Substitutions in an antibody Fv against a bacterial acyl CoA binding protein

The target was a bacterial acyl CoA binding protein: MSTLAEQFKTAQEEVVQLNDAPDVQTKLKLYALYKQSSDGDVSGDRPSAINFVAQAKYDAWAKLKGTSNDDAMTQYVALVEELKKNDQ

The starting binder was this Fv: VH: QITLKESGPTLVKPTQTLTLTCSFSGFTLNTTDVGVGWIRQPPGKALEWLALINVDDDTAHTTSLKTRLTISKDTSKNQVVLTMTNMDPVDTATYYCARFLGDRETEPSAFDIWGQGTTVTVSS VL: ELVLTQPPSVSAAPGQKVTISCSGSSSLIWFHTISWYQQLPGTAPKLLIYDNSKRPSGIPDRFSGSKSGTSATLGITGLQTGDEADYYCGTFDDRSAEFVFGGGTELTVL

In silico complex, binder last:
């Protein structure tokens, strides 16, 4: 039985192989869960609005403040498994 | 119909300041996911992005030219203006303005409609 | 500092297919979307593909785009002499807040 860390690494590899790219909100959620899993709570300055991608990423990560690394990993793995079920 | 047209001098001397105007019609700068950018192309060379502006006057500039570039807009006239200081013969290029679509919700990040370009020669 | 690398030239005969690659210098390109531009001789660039694989209205379906990992590909089938042009990929790099074009690919139809 694979560890949570191994499941998390596998999920990262699988998400880039999806036939249908996730929508923007799902991509932001995946990013945020990855950052919370890897780096913990949000840090650094919020990007300016001209960098709309970076600002959206920062804001999505900030919403997960207080989520444990393991809980973020678990949510990431579950989301990728759900995306795989619906992949066409 | 969406159009953009570049205007300004076609010949400038080294050290002078270049000012180019992009006049556009068929759309307005009324949301942050629509912008206008400037791109140049030296003769026989690749496209080089220069600057971008949105409705809120948020701007971005290519790092290598940031100190020489200013981008501004006049929303009431549907115009965007690029200013580039201290012109040099290596800045000889065709300069384009183009509409930028960059949406936090859809992320299409593209220059979808381009002007015809204006050729600027920098020579003594 | 994202760099988009394209082959400098490609060629194929009329009716054949060709692919043009665009590879990133960073794994971060997975999150970013790729656009492709066609520049016919003496004209302004035209948007050909956006959001990795979508065609604007008026672009025929023999032009296709895809992306995998740090690499994107423009495919052109049923080559015509009118397809002779320079092709550029581009993306918005959120690390530097810059739009980045590839170095361009010259397509010759022989």

HC and LC mark the binder's heavy and light chains, each numbered sequentially rather than by an antibody scheme. All the structures and binding effects here were computed, and none was measured.

The site centred on the target loop carrying Ile50 and Asn51 and the helix beginning at Phe52. CDR-H2 gathered around target Ile50, CDR-H3 and CDR-L3 met at Phe52, and CDR-L1 reached across to target Val15 and Lys27. The starting Fv served as the parent sequence until a mutant outranked it.

The first mutant, with asparagine in place of LC Phe92, was predicted to keep the parent's affinity and was not adopted. This CDR-L3 ring had rested against target Asn51 and Phe52, whereas asparagine only grazed Asn51. The pose shifted: among other changes, HC Phe100 moved from target Phe52 to Ile50, and CDR-L1 picked up target Leu30 and Tyr34, which may have offset the loss.

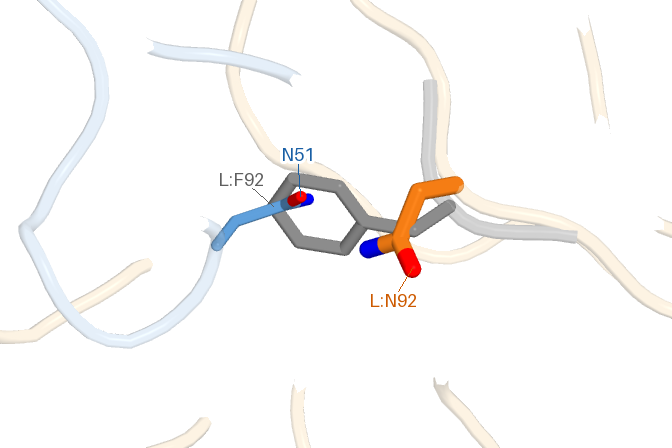
Asparagine (orange) in place of LC Phe92 (gray) beside target Asn51 (blue), with the old binder laid onto the new pose. Only one of the repeated predictions is pictured each time, with dashes for its possible hydrogen bonds; the description keeps to bonds found in a majority of the models.

With alanine in place of HC Phe100, the binder was expected to bind less tightly. This CDR-H3 ring had packed against target Phe52, and a methyl group probably could not fill the same space. The mutant gave no reliable pose, so that explanation rests on the parent's contacts.

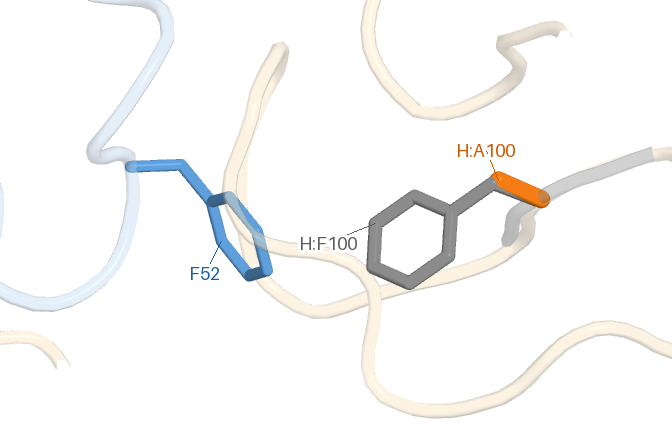
Alanine in place of HC Phe100, laid onto the parent's pose near target Phe52.

Following substitution of methionine in place of HC Arg104, predicted binding was reduced. The arginine had lain against target Phe52 and Ala56 and formed a salt bridge with Asp59, though it also sat near the like charge of target Arg46. Methionine kept much of the length but lost the charged, hydrogen-bonding tip. With the mutant's placement uncertain, the loss could not be pinned on any one contact.

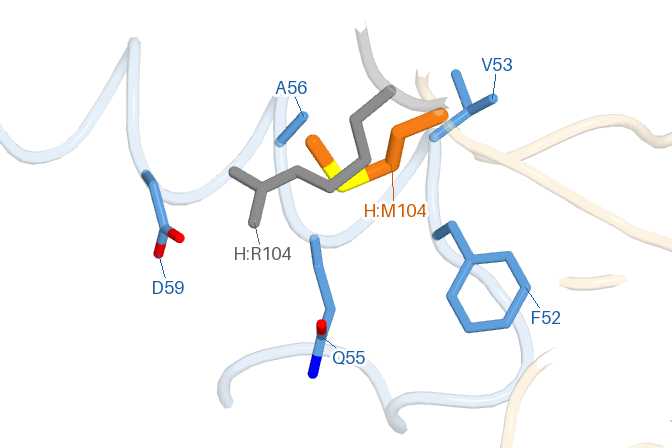
Methionine in place of HC Arg104, with target Phe52, Ala56 and Asp59.

Proline in place of HC Gly102 was predicted to make a poorer binder than the parent sequence. The glycine had only brushed target Phe52, and no dependable complex emerged for the mutant. Proline restricts the backbone and removes its amide hydrogen, so it may have distorted CDR-H3.

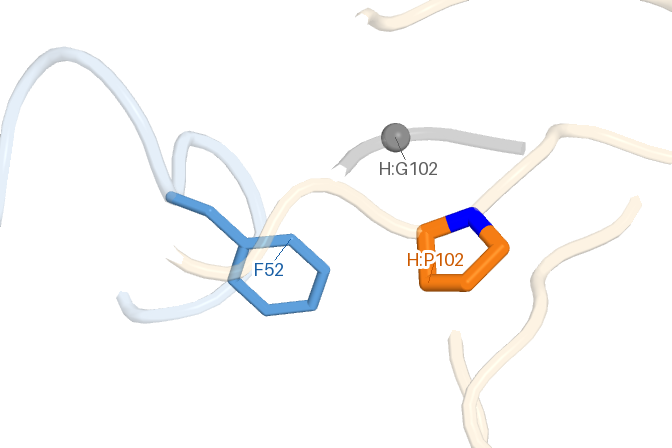
Proline in place of HC Gly102, near target Phe52.

For asparagine in place of LC Ala97, the model expected binding to fall. The alanine, in CDR-L3, had sat against target Asn51. A larger, polar group might have crowded that spot, although the mutant could not be placed well enough to tell.

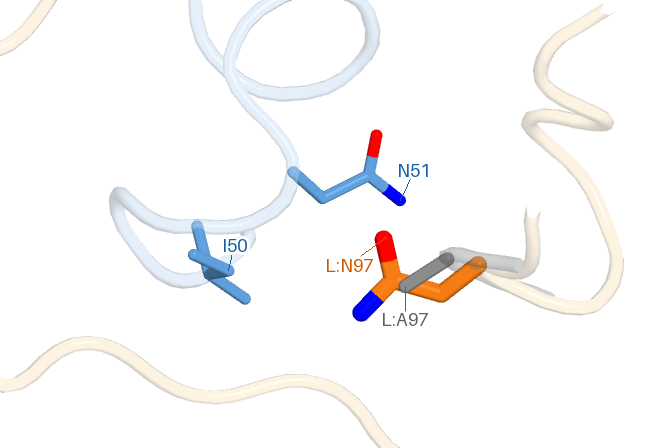
Asparagine in place of LC Ala97, laid onto the parent's pose beside target Ile50 and Asn51.

The mutant with aspartate in place of HC Glu107 was predicted to lose affinity. The glutamate had packed against target Val24, and the mutant's pose was unresolved. Aspartate carries the same charge with one methylene fewer, so it plausibly offered the valine less nonpolar surface.

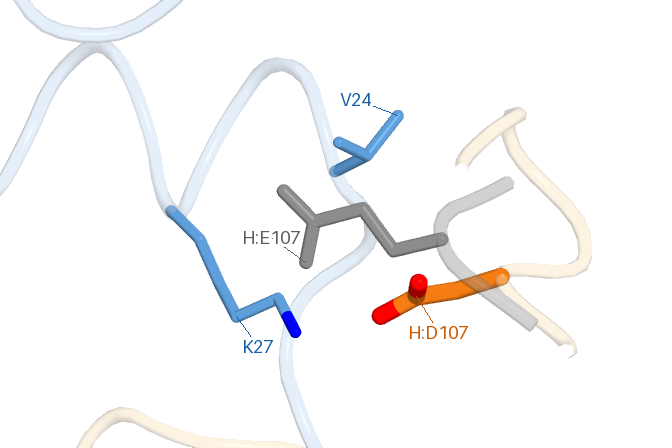
Aspartate in place of HC Glu107, laid onto the parent's pose near target Val24 and Lys27.

With arginine in place of HC Thr59 and leucine in place of LC Phe31, the binder was expected to bind less tightly. The threonine had made only glancing contact with target Ile50, while the phenylalanine had lain against target Lys27, Val53 and Lys57. Losing the ring was a plausible cause, but the substitutions came together and gave no trustworthy pose, so their effects could not be separated.

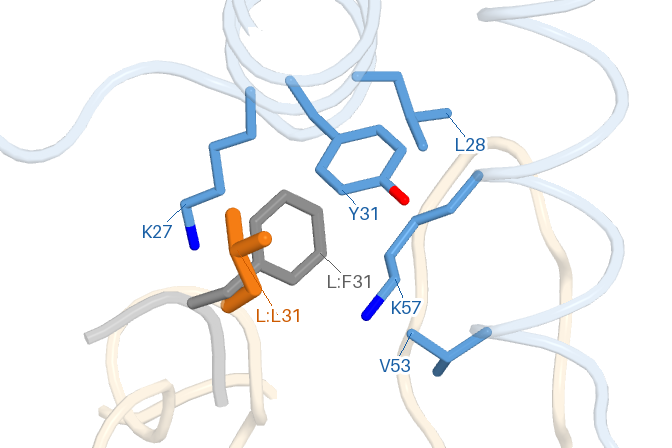
Leucine in place of LC Phe31, with target Lys27, Val53 and Lys57.

With glycine put in place of HC Glu105, computed binding was reduced. The glutamate had scarcely reached target Val24 and Gln25, and the mutant had no settled pose, so contacts did not explain the result.

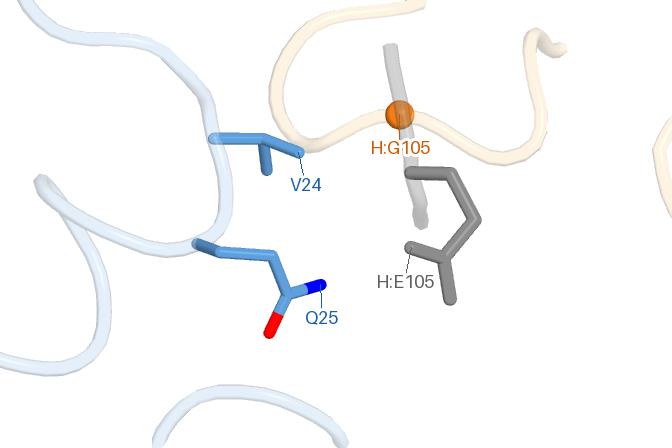
Glycine in place of HC Glu105, laid onto the parent's pose near target Val24 and Gln25.

Leucine in place of HC Glu105 was predicted to leave a poorer binder as well, again without a reliable complex. Since both a flexible residue and a hydrophobic one lost ground, glutamate may have suited the loop's shape or its exposure to solvent.

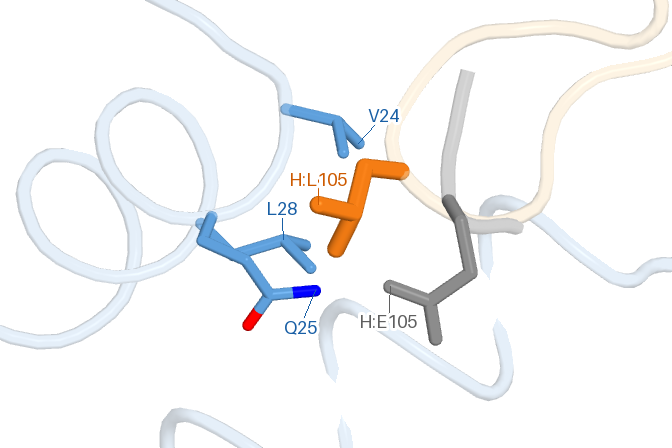
Leucine in place of HC Glu105, laid onto the parent's pose near target Val24, Gln25 and Leu28.

For methionine in place of LC Phe31, the model expected binding to fall. The mutant's contacts could not be established, but this time the position had been changed alone. A flat, rigid ring probably fitted against target Val53 and the hydrocarbon stems of Lys27 and Lys57 better than a flexible chain did, consistent with the earlier leucine mutant.

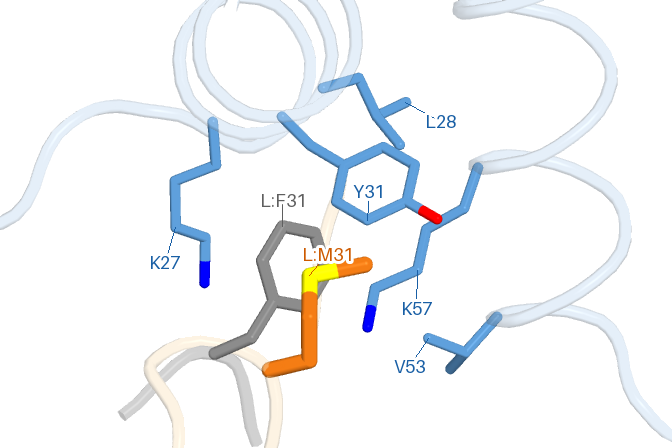
Methionine in place of LC Phe31, laid onto the parent's pose among target Lys27, Val53 and Lys57.

The mutant with asparagine in place of HC Ala60 was predicted to lose affinity. The alanine had joined HC Leu52, Asn54 and Asp58 around target Ile50. No convincing pose was obtained, but a bulkier amide was presumably a poor match for close packing against isoleucine. The starting Fv remained the parent sequence.

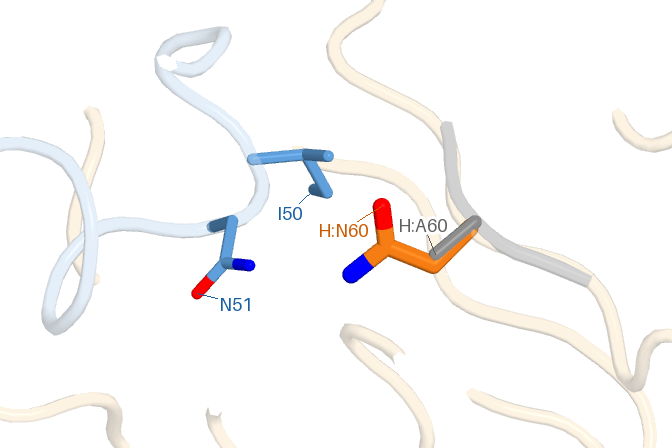
Asparagine in place of HC Ala60, laid onto the parent's pose beside target Ile50 and Asn51.

Following substitution of serine in place of HC Pro108, predicted binding was greatly enhanced, and this mutant became the parent sequence. The proline had made no consistent target contact, and the serine only skimmed target Phe52. Meanwhile HC Arg104 moved away from the like charge of target Arg46, giving up its packing on Ala56 and its salt bridge with Asp59. Direct contacts hardly accounted for so large a gain. Removing the proline may have let CDR-H3 settle into a more suitable shape.

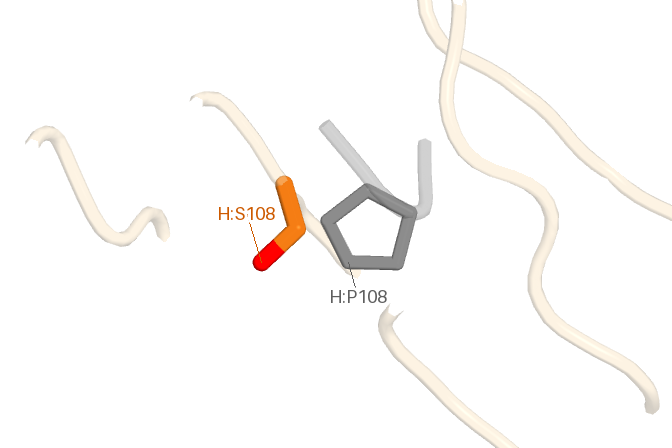
Serine in place of HC Pro108, with no target residue close enough to be drawn.

Against that parent sequence, leucine in place of HC Glu107 was predicted to make a better binder, and it was carried forward. In the parent, the glutamate had lain against target Val24, Val53 and Ala56, while leucine contacted Val24, Leu28 and Val53. All of these are nonpolar, so leucine probably covered the patch without the cost of burying a charge. That reading also fitted the loss with aspartate.

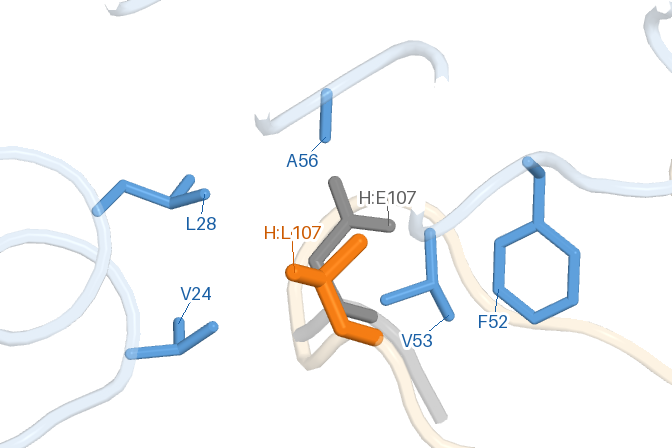
Leucine in place of HC Glu107, with target Val24, Leu28, Val53 and Ala56.

For isoleucine in place of HC Gly102 together with serine in place of LC Ile29, the model expected binding to rise, and both entered the parent sequence. The new isoleucine packed against target Phe52, which glycine had hardly reached, while LC position 29 had no lasting target contact before or after. Elsewhere, HC Asp58 gained target Ser48 and LC Trp30 gained target Ala21, while HC Arg104 lost its contact with target Phe52 and a hydrogen bond to Gln55. Better cover of the Phe52 ring and an adjustment of CDR-L1 were both plausible, but neither substitution was tested alone.

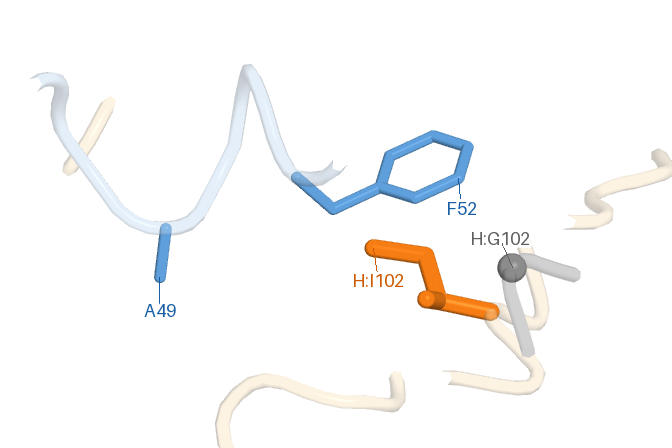
Isoleucine in place of HC Gly102, beside target Ala49 and Phe52.

The mutant with alanine in place of LC Asp94 was predicted to have about the parent's affinity and was not kept. Alanine preserved the backbone hydrogen bond to target Asn51 and the packing against Val53 and Ala54, but lost the salt bridge with Lys57. That charge pair apparently added little, as often happens where water competes for both partners.

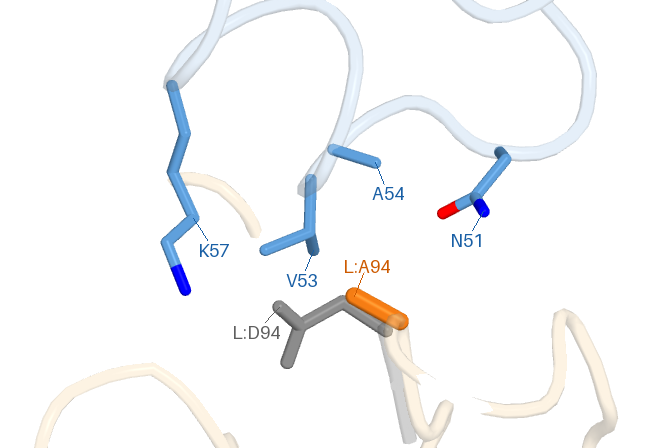
Alanine in place of LC Asp94, with target Asn51, Val53, Ala54 and Lys57.

The best design carried HC Ile102, Leu107 and Ser108 with LC Ser29. Its interface was modelled with confidence, and it was predicted to bind far better than the starting Fv.

Its sequence was: VH: QITLKESGPTLVKPTQTLTLTCSFSGFTLNTTDVGVGWIRQPPGKALEWLALINVDDDTAHTTSLKTRLTISKDTSKNQVVLTMTNMDPVDTATYYCARFLIDRETLSSAFDIWGQGTTVTVSS VL: ELVLTQPPSVSAAPGQKVTISCSGSSSLSWFHTISWYQQLPGTAPKLLIYDNSKRPSGIPDRFSGSKSGTSATLGITGLQTGDEADYYCGTFDDRSAEFVFGGGTELTVL

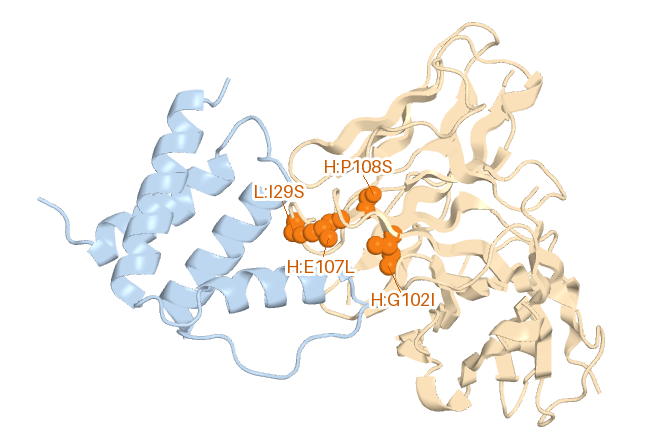
The whole final complex, with the target pale blue, the binder pale orange and the side chains that differ from the start as orange spheres.

Overall, the predictions favored nonpolar cover for the target's hydrophobic side chains. HC Phe100, Ile102 and Ser109 and LC Phe92 surrounded target Phe52, and leucine at HC position 107 lay on Val24, Leu28 and Ala56 in the final complex. CDR-L1 supplied aromatic rings, with LC Trp30 spanning target Val15, Pro22 and Leu30, and LC Phe31 lying against Lys27, Val53 and Lys57. Small alanines were preferred to asparagine at HC position 60 and LC position 97, facing target Ile50 and Asn51. Within CDR-H3, serine was favored at position 108 and glutamate at 105, despite their slight contact.

The predictions argued against proline at HC position 102 or 108, an acidic residue at HC position 107, removing the ring of HC Phe100 or LC Phe31, and, at least in the starting Fv, methionine in place of HC Arg104. They were more forgiving about the ring of LC Phe92 and the salt bridge from LC Asp94, each of which could be given up with little change in predicted binding.